# Tuning a minibinder against a Nitrospira adhesin E-like protein

A leucine sits in a loop at the end of a strand, its greasy side chain within reach of a passing helix. It belongs to our target, a surface-adhesin protein E-like domain-containing protein from an unclassified Nitrospira. All structures and binding effects here are model predictions, and experiments might disagree with them.

Target sequence: MSFSIRFCRRWPVACGSLFIALLVLSTSPASAEWVEVGTTDEATVYADPATIQRKGDTVKMWHLHNFKTAQTVLKKSYLSSRSQDEYDCTEDRHRARASTSFSGSMGSGKVRSSYSIKGKWEPVPLGTVTHSLWKVACEKQ

Starting minibinder, 69 residues: MKSIAEIIEQLQQAQSDLRELQEQMREVLAQGAGSSKTQREAIALMIRATPEEIRELREQLEERLEEAA

Co-folded model of the target and the binder:
């Protein structure tokens, strides 16, 4: 069973060699298997375990912030963001790798901003939503 | 493959975005406790990421200009 791609929509049909990009565009993150991991003052946070990618002792995973009130960046409002962090499963560390903000809730609507970065490794504090995300990514209890 | 015109447009947009992000950060910091920590962190990460995008676009532009020469 391959974990590289999950059906994110009811009827994902490939149409040919050039349509791999179209499948990616049509498989929105809103159809992902979101698992609620906690709530902050600003957002409900979800993990997407289907997006876990392992390379040795580190793991990448997408998570989503679904904001309680609109946030603003570059004079545009957004209600959610989907981010990829990398987690060090041998030490409690994580770093940012990518993020996309959306005008609607739960990754819906228009893309407002998107970026990729090589973030610095930061500690995962105990008792935080980040720690819960780390547990999901590293498959710990 | 991006055309030269598309690369220039994206480069101009990224440079404008960086200036706006820096201005937005100044405004958010001036608000003090009234500003969102999540918003400040997102803006900070974008300010760090946008120069990398600009550098990559400049490399693409140089490559296309050499091919057109």

That leucine is target Leu74, and the binder's first helix lies against it. The second helix runs from target Glu42 and Phe67 across to target Tyr115 and Ile117. Each round mutates the baseline, the best design so far. Mutated residues are always the binder's.

## Round 1: Leu21 to Tyr, Gln24 to His, Arg48 to His

Leu21 packs against target Leu74, Gln24 hydrogen-bonds to the target backbone at Thr72 and Leu74, and Arg48 leans on target Ile117. Can rings do these jobs?

Prediction: Affinity is expected to be far lower, and no reliable pose emerges. Histidine may be unable to reproduce glutamine's backbone bonds.

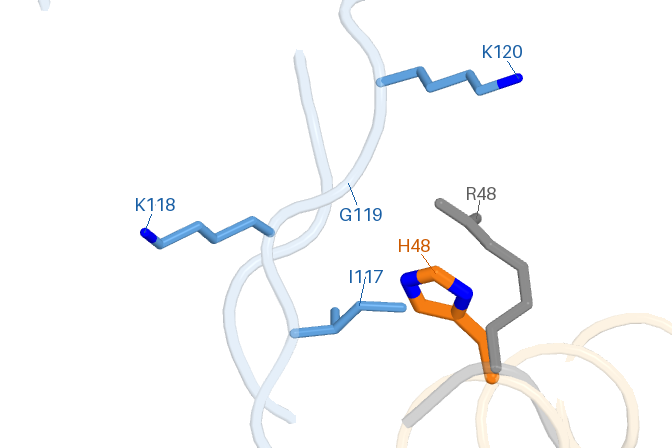
Arg48 to His near target Ile117, overlaid on the earlier pose, with the old side chain gray, the new one orange and the target blue. Throughout, dashed lines are the polar contacts of just the one model drawn; the text counts only contacts that most of the models share.

## Round 2: Asp17 to Asn, Arg48 to Met, Ala49 to Gly

Asp17 touches target Leu74, while Arg48 and Ala49 share target Ile117, with Ala49 also meeting target Tyr115. What happens with fewer charges and one less methyl?

Prediction: The modelled interaction gets much weaker, and the binder's placement is uncertain. Glycine plausibly costs both packing and helix stability.

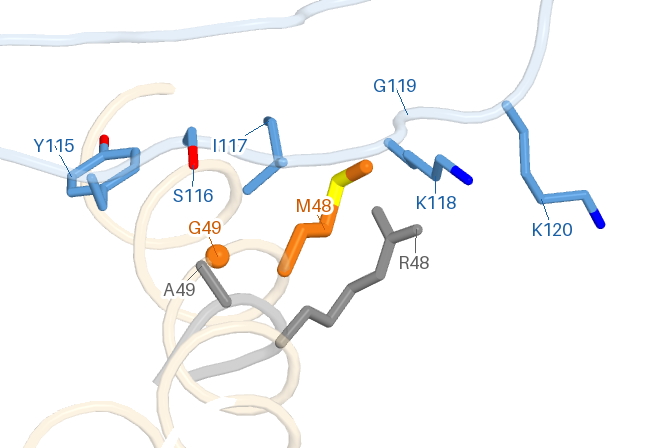
Ala49 to Gly and Arg48 to Met beside target Tyr115 and Ile117.

## Round 3: Lys37 to Leu, Met46 to Gln, Ala49 to Met

Lys37 grazes target Glu42, Met46 spans target Val73 and Tyr115, and Ala49 rests on target Tyr115 and Ile117. Can the hydrophobic bulk be redistributed?

Prediction: Predicted binding is sharply reduced, without a dependable pose. Glutamine may be too polar here, or methionine too large for alanine's space.

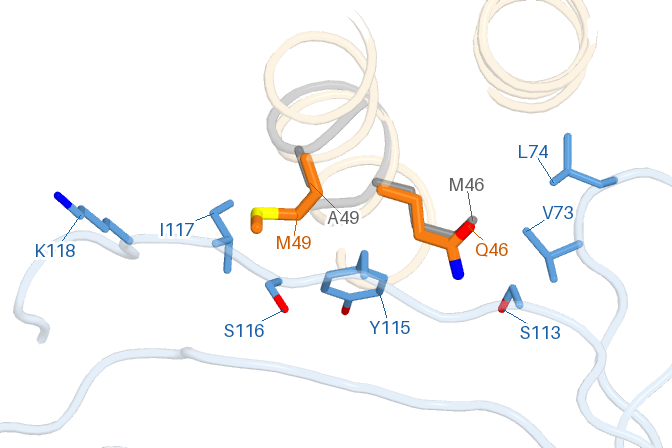
Met46 to Gln and Ala49 to Met, overlaid on the earlier pose near target Val73 and Tyr115.

## Round 4: Asp17 to Ile, Glu20 to Tyr, Thr38 to Arg

Asp17 contacts target Leu74, which Glu20 only brushes. Thr38 hydrogen-bonds to target Glu42 and packs against target Phe67. How do larger side chains fare?

Prediction: Predicted affinity is much lower, with no trustworthy pose. Arginine complements glutamate in charge but may not fit threonine's niche.

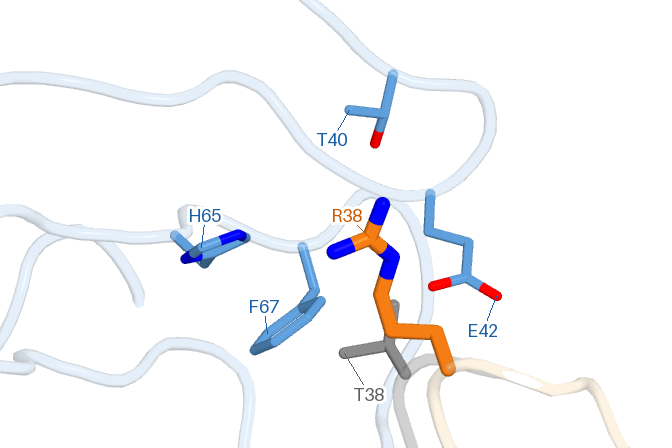
Thr38 to Arg, overlaid on the earlier pose near target Glu42 and Phe67.

## Round 5: Arg48 to Glu, Glu52 to Gln, Glu53 to Leu

Arg48 rests on target Ile117; neither glutamate has a lasting target contact. What does rearranging these charges do?

Prediction: The modelled interaction gets much stronger, making this the new baseline. Glu48 still packs against target Ile117, Gln52 hydrogen-bonds to the backbone of target Lys118, and binder Ile43 now meets target Val73. Leu53 has no steady partner. The new bond probably helps, as may removing a positive charge near the target's lysines, but no mutation is tested alone.

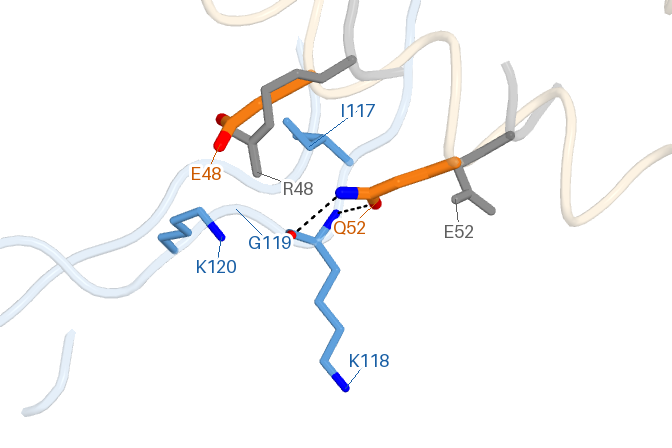
Arg48 to Glu and Glu52 to Gln beside target Ile117 and Lys118.

## Round 6: Asp17 to Leu, Lys37 to Tyr, Gln52 to Asp

Asp17 meets target Leu74, Lys37 skims target Glu42, and Gln52 bonds to target Lys118's backbone. Will leucine, tyrosine and aspartate suit these spots?

Prediction: Predicted binding is greatly reduced, and the pose is unresolved. Aspartate, shorter and normally unable to donate a side-chain hydrogen bond, may not replace Gln52.

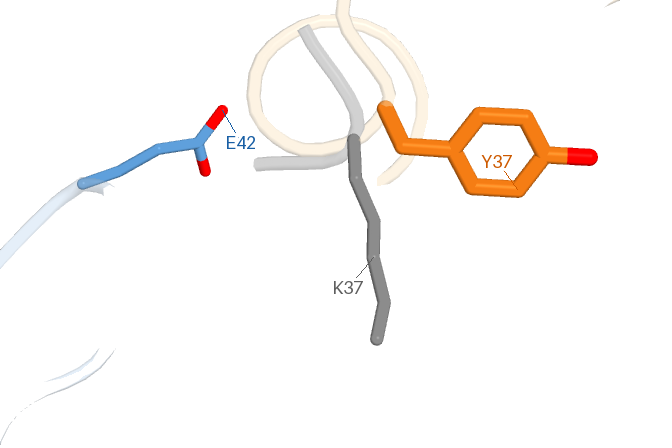
Lys37 to Tyr, overlaid on the earlier pose near target Glu42.

## Round 7: Leu21 to Val, Ile43 to Pro, Leu45 to Phe

Leu21 packs against target Leu74, Ile43 against target Val73, and Leu45 against target Ala96 and Tyr115. What comes of reshaping all three?

Prediction: Computed affinity is far lower. Phe45 additionally reaches target Ser99 and Ile117, but Val21 hardly meets its partner, Pro43 loses contact, and binder Gln39 drops its bond to target Thr72. Proline probably distorts the helix.

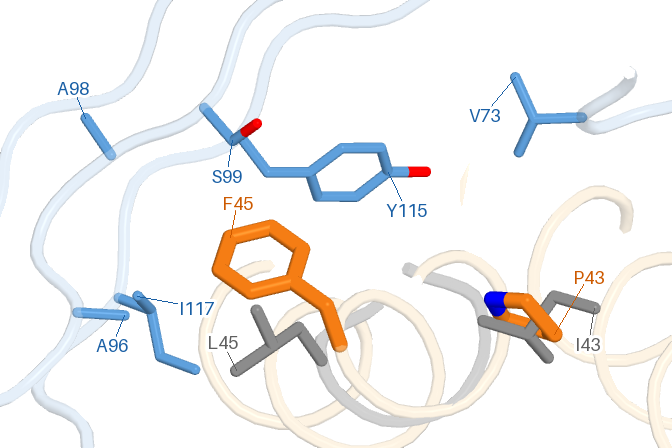
Leu45 to Phe and Ile43 to Pro near target Val73, Ala96 and Tyr115.

## Round 8: Asp17 to Tyr, Thr38 to Ile, Ala49 to Leu

Asp17 lies against target Leu74, Thr38 bonds to target Glu42, and Ala49 sits on target Tyr115 and Ile117. Is there room for more hydrophobic bulk?

Prediction: The modelled interaction gets far weaker, with no convincing pose. Isoleucine lacks threonine's hydroxyl, and Leu49 may crowd the strand.

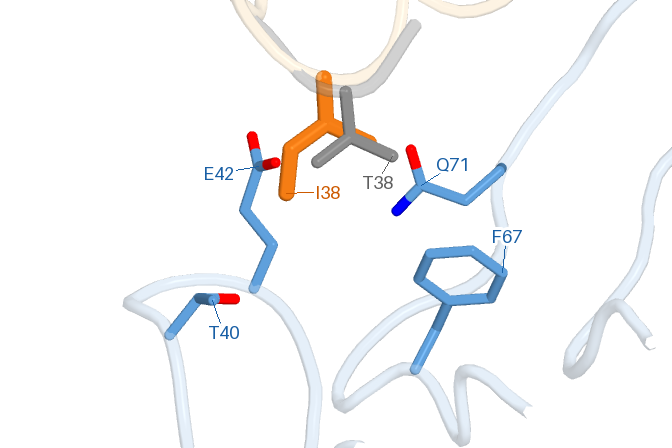
Thr38 to Ile, overlaid on the earlier pose near target Glu42 and Phe67.

## Round 9: Gln24 to Asp, Lys37 to Leu, Gln52 to Leu

Both glutamines bond to the target backbone, Gln24 at Thr72 and Leu74 and Gln52 at Lys118. Lys37 grazes target Glu42. How much do the amides matter?

Prediction: Predicted affinity is considerably lower. Asp24 keeps only the bond to target Leu74, Leu52 merely brushes target Ile117, and Leu37 still grazes target Glu42. The lost backbone bonds are the likely cost.

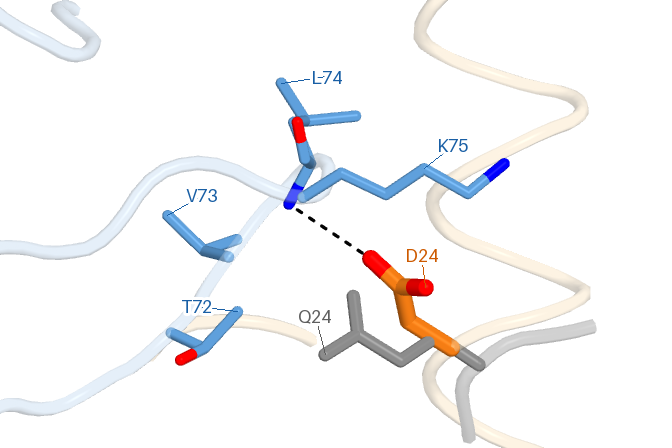
Gln24 to Asp beside target Thr72 and Leu74.

## Round 10: Asp17 to Trp, Glu20 to Arg, Gln39 to Glu

Asp17 and Glu20 both pack against target Leu74 in this baseline, and Gln39 bonds to target Thr72's backbone. What follows from a large ring and altered charges?

Prediction: Predicted binding is reduced. Trp17 finds no steady partner, Arg20 scarcely reaches target Leu74, and Glu39 touches target Thr72 without bonding. New binder contacts with target Gln71 apparently fail to compensate.

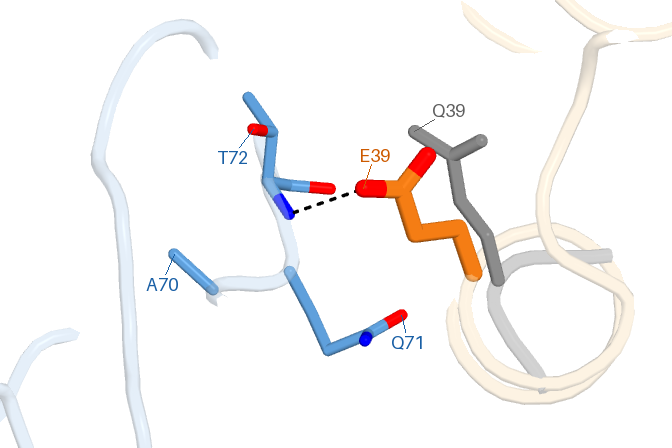
Gln39 to Glu beside target Gln71 and Thr72.

## Round 11: Leu21 to Met, Gln24 to His, Ile43 to Leu

Leu21 and Ile43 cover target Leu74 and Val73, while Gln24 bonds to the adjoining backbone. Are similar-sized replacements interchangeable?

Prediction: The modelled interaction gets substantially weaker. Met21 preserves its packing, but His24 loses the backbone bonds and Leu43 loses its contact. Precise geometry seems to matter here.

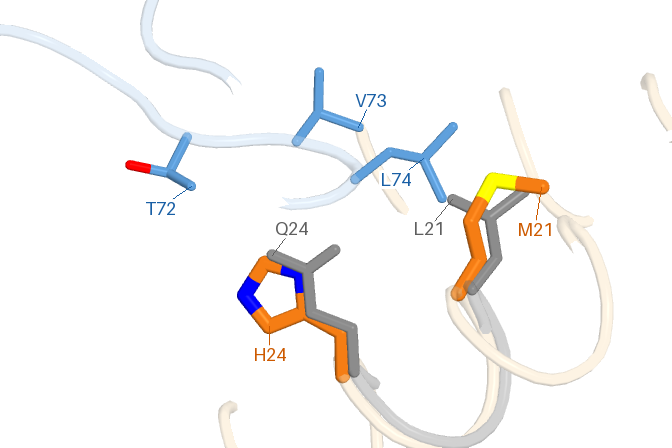
Gln24 to His and Leu21 to Met beside target Thr72, Val73 and Leu74.

## Round 12: Leu21 to Phe, Ile43 to Ser, Glu48 to Ile

These positions pack against target Leu74, Val73 and Ile117, respectively. Can two greasier residues balance a small polar one?

Prediction: Expected affinity is much lower, and no pose is credible. Serine may leave target Val73 underpacked, though the cause is unclear.

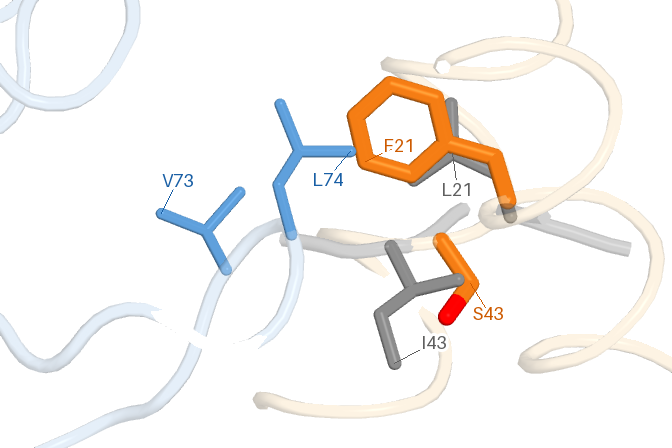
Leu21 to Phe and Ile43 to Ser near target Val73 and Leu74.

## Round 13: Leu21 to Phe, Ala42 to Met, Met46 to Asp

Leu21 meets target Leu74, Ala42 brushes target Val73 and Tyr78, and Met46 spans target Val73 and Tyr115. How does this patch take extra bulk and a charge?

Prediction: Predicted binding is heavily reduced. Phe21 adds target Val73 and Met42 packs against target Tyr78, but Asp46 retains only target Tyr115. Binder Gln24 and Gln39 lose backbone bonds. A carboxylate probably suits this greasy surface poorly.

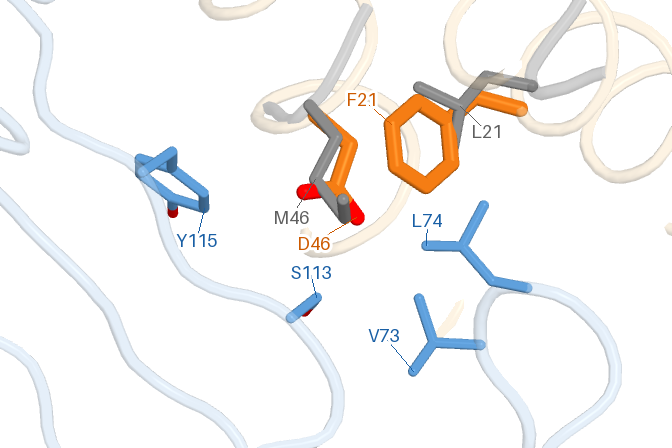
Met46 to Asp and Leu21 to Phe near target Val73, Leu74 and Tyr115.

## Round 14: Gln10 to Glu, Thr38 to Ser, Glu41 to Arg

Thr38 bonds to target Glu42 and touches target Phe67, while Gln10 and Glu41 lack steady partners. What do a trimmed methyl and changed charges bring?

Prediction: Predicted affinity is higher, and all three mutations join the baseline. Ser38 keeps threonine's contacts, Arg41 forms a salt bridge with target Glu122, and Glu10 stays off the interface. Binder Ser36 gains a bond to target Gln71, and binder Lys37's backbone bonds to target Glu42. The salt bridge is a plausible contributor, though not isolated.

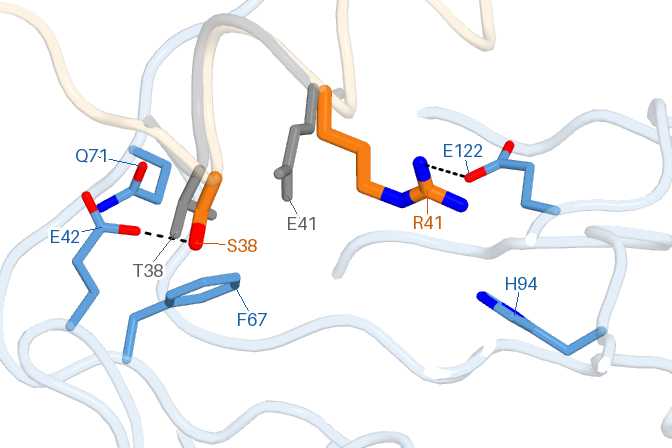
Thr38 to Ser and Glu41 to Arg with target Glu42, Phe67 and Glu122.

## Round 15: Ser36 to His, Leu45 to Phe, Glu48 to Ser

Ser36 bonds to target Glu42 and Gln71, Leu45 covers target Ala96 and Tyr115, and Glu48 lies on target Ile117. What if two grow and one shrinks?

Prediction: The modelled interaction gets much weaker. Phe45 spreads across more of the sheet, but His36 loses its bonds, Ser48 only skims its partner, and binder Arg41's salt bridge disappears. Wider packing apparently cannot offset those losses.

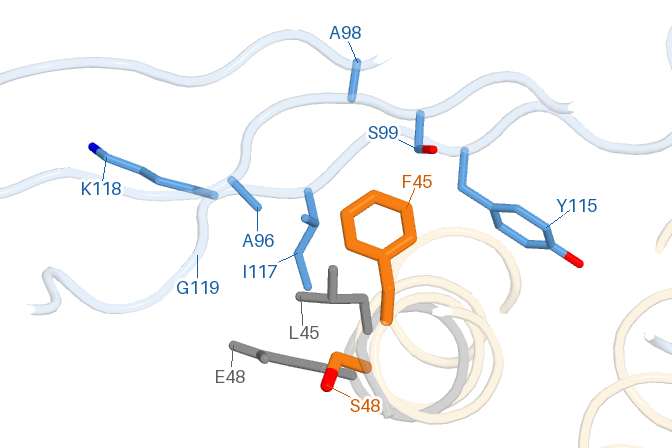
Leu45 to Phe and Glu48 to Ser near target Ala96, Tyr115 and Ile117.

## Round 16: Glu20 to Arg, Leu45 to Tyr, Met46 to Asp

Glu20 touches target Leu74, while Leu45 and Met46 both pack against target Tyr115. Does that ring welcome polar neighbors?

Prediction: Computed affinity is far lower, and the binder finds no settled position. Burying a hydroxyl and a carboxylate is probably costly.

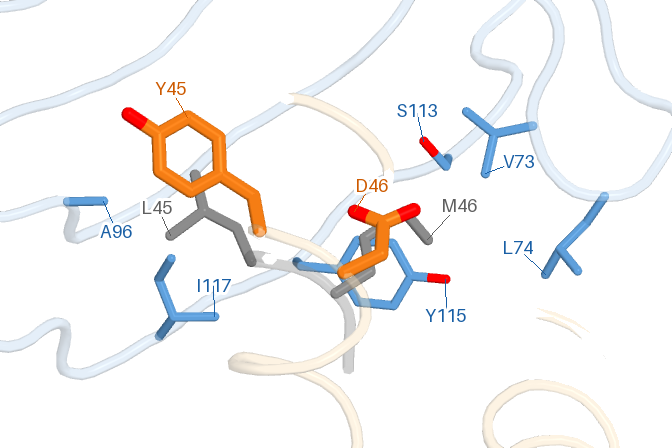
Leu45 to Tyr and Met46 to Asp, overlaid on the earlier pose near target Val73, Ala96 and Tyr115.

## Round 17: Gln39 to Arg, Arg41 to Pro, Glu48 to Met

Gln39 bonds to target Thr72's backbone, Arg41 pairs with target Glu122, and Glu48 rests on target Ile117. Can arginine, proline and methionine stand in?

Prediction: Predicted binding is strongly reduced. Arg39 and Met48 maintain their contacts, and binder Lys37 pairs with target Asp41. However, Pro41 loses the salt bridge and binder Gln24 its bond to target Thr72. Proline may again disturb the helix.

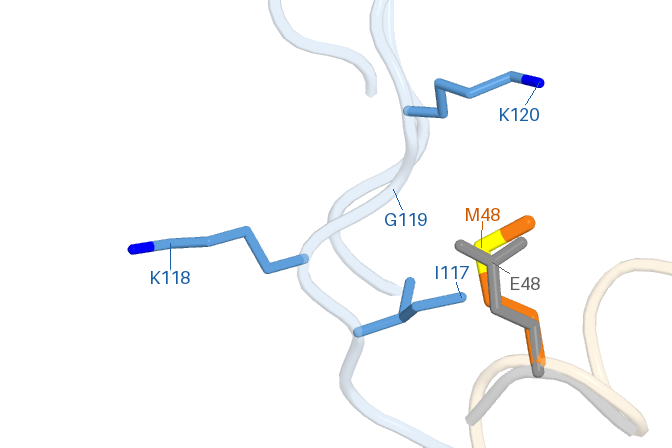
Glu48 to Met beside target Ile117 and Lys118.

## Round 18: Glu10 to Ala, Asp17 to Ile, Arg55 to Asp

Of these, only Asp17 has a steady partner, target Leu74. How does the design respond?

Prediction: Predicted binding is essentially unchanged, so the baseline stays. Ile17 only grazes target Leu74 and binder Glu20 loses it, while binder Gln24 and Gln52 add packing against target Val73 and Lys118. Ala10 and Asp55 remain off the interface. This suggests Ile17 was not round 4's main problem.

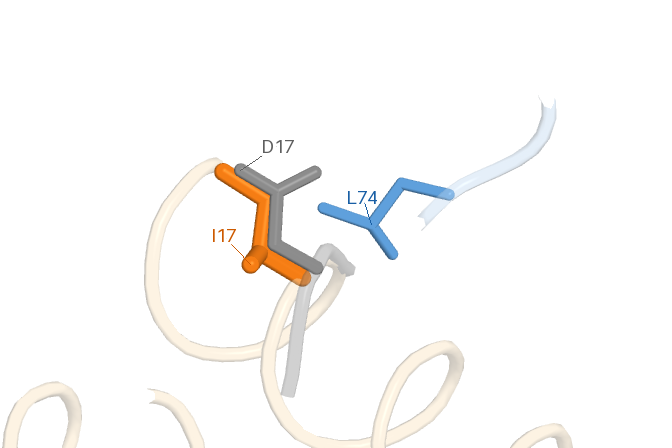
Asp17 to Ile beside target Leu74.

## Round 19: Gln24 to Met, Ala49 to Glu, Gln52 to Lys

Gln24 and Gln52 bond to the target backbone, and Ala49 nestles against target Tyr115 and Ile117. Will other long side chains serve?

Prediction: The modelled interaction gets far weaker. Met24 trades its bonds for packing against target Val73, Glu49 keeps only target Ile117, and Lys52 has no stable partner. Length alone seems no substitute for an amide.

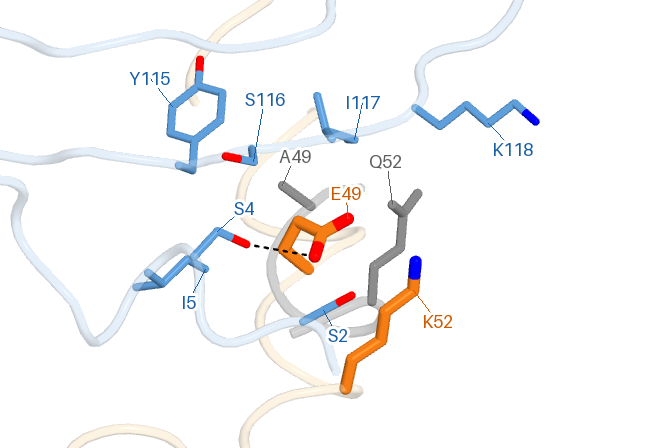
Ala49 to Glu and Gln52 to Lys near target Tyr115, Ile117 and Lys118.

## The resulting design

The best design comes from round 14, combining Gln10 to Glu, Thr38 to Ser, Glu41 to Arg, Arg48 to Glu, Glu52 to Gln and Glu53 to Leu. Its predicted affinity is far higher than the starting design's, and its interface is modelled with confidence.

Final sequence: MKSIAEIIEELQQAQSDLRELQEQMREVLAQGAGSSKSQRRAIALMIEATPQLIRELREQLEERLEEAA

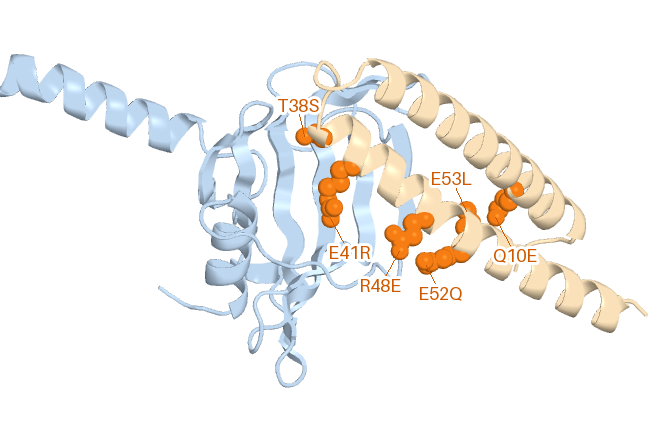
The final complex, with the target pale blue, the binder pale orange and side chains that differ from the start as orange spheres.

## What this target wants

Because mutations came in threes, individual preferences are inferences. The predictions favor a hydrophobic center: binder Leu21, Ile43, Leu45, Met46 and a small Ala49, covering target Leu74, Val73, Ala96, Tyr115 and Ile117.

Around it, they favor glutamines at binder positions 24, 39 and 52 to hydrogen-bond with the target backbone, and small hydroxyl residues at 36 and 38 for target Glu42. Binder Arg41 suits target Glu122, and binder Glu48 fits against target Ile117, near the target's lysines. Binder positions 10, 17 and 55 look more forgiving.

The predictions argue against prolines in the second helix, polar residues at binder position 46, resizing Ala49, and trading hydrogen bonds for extra bulk.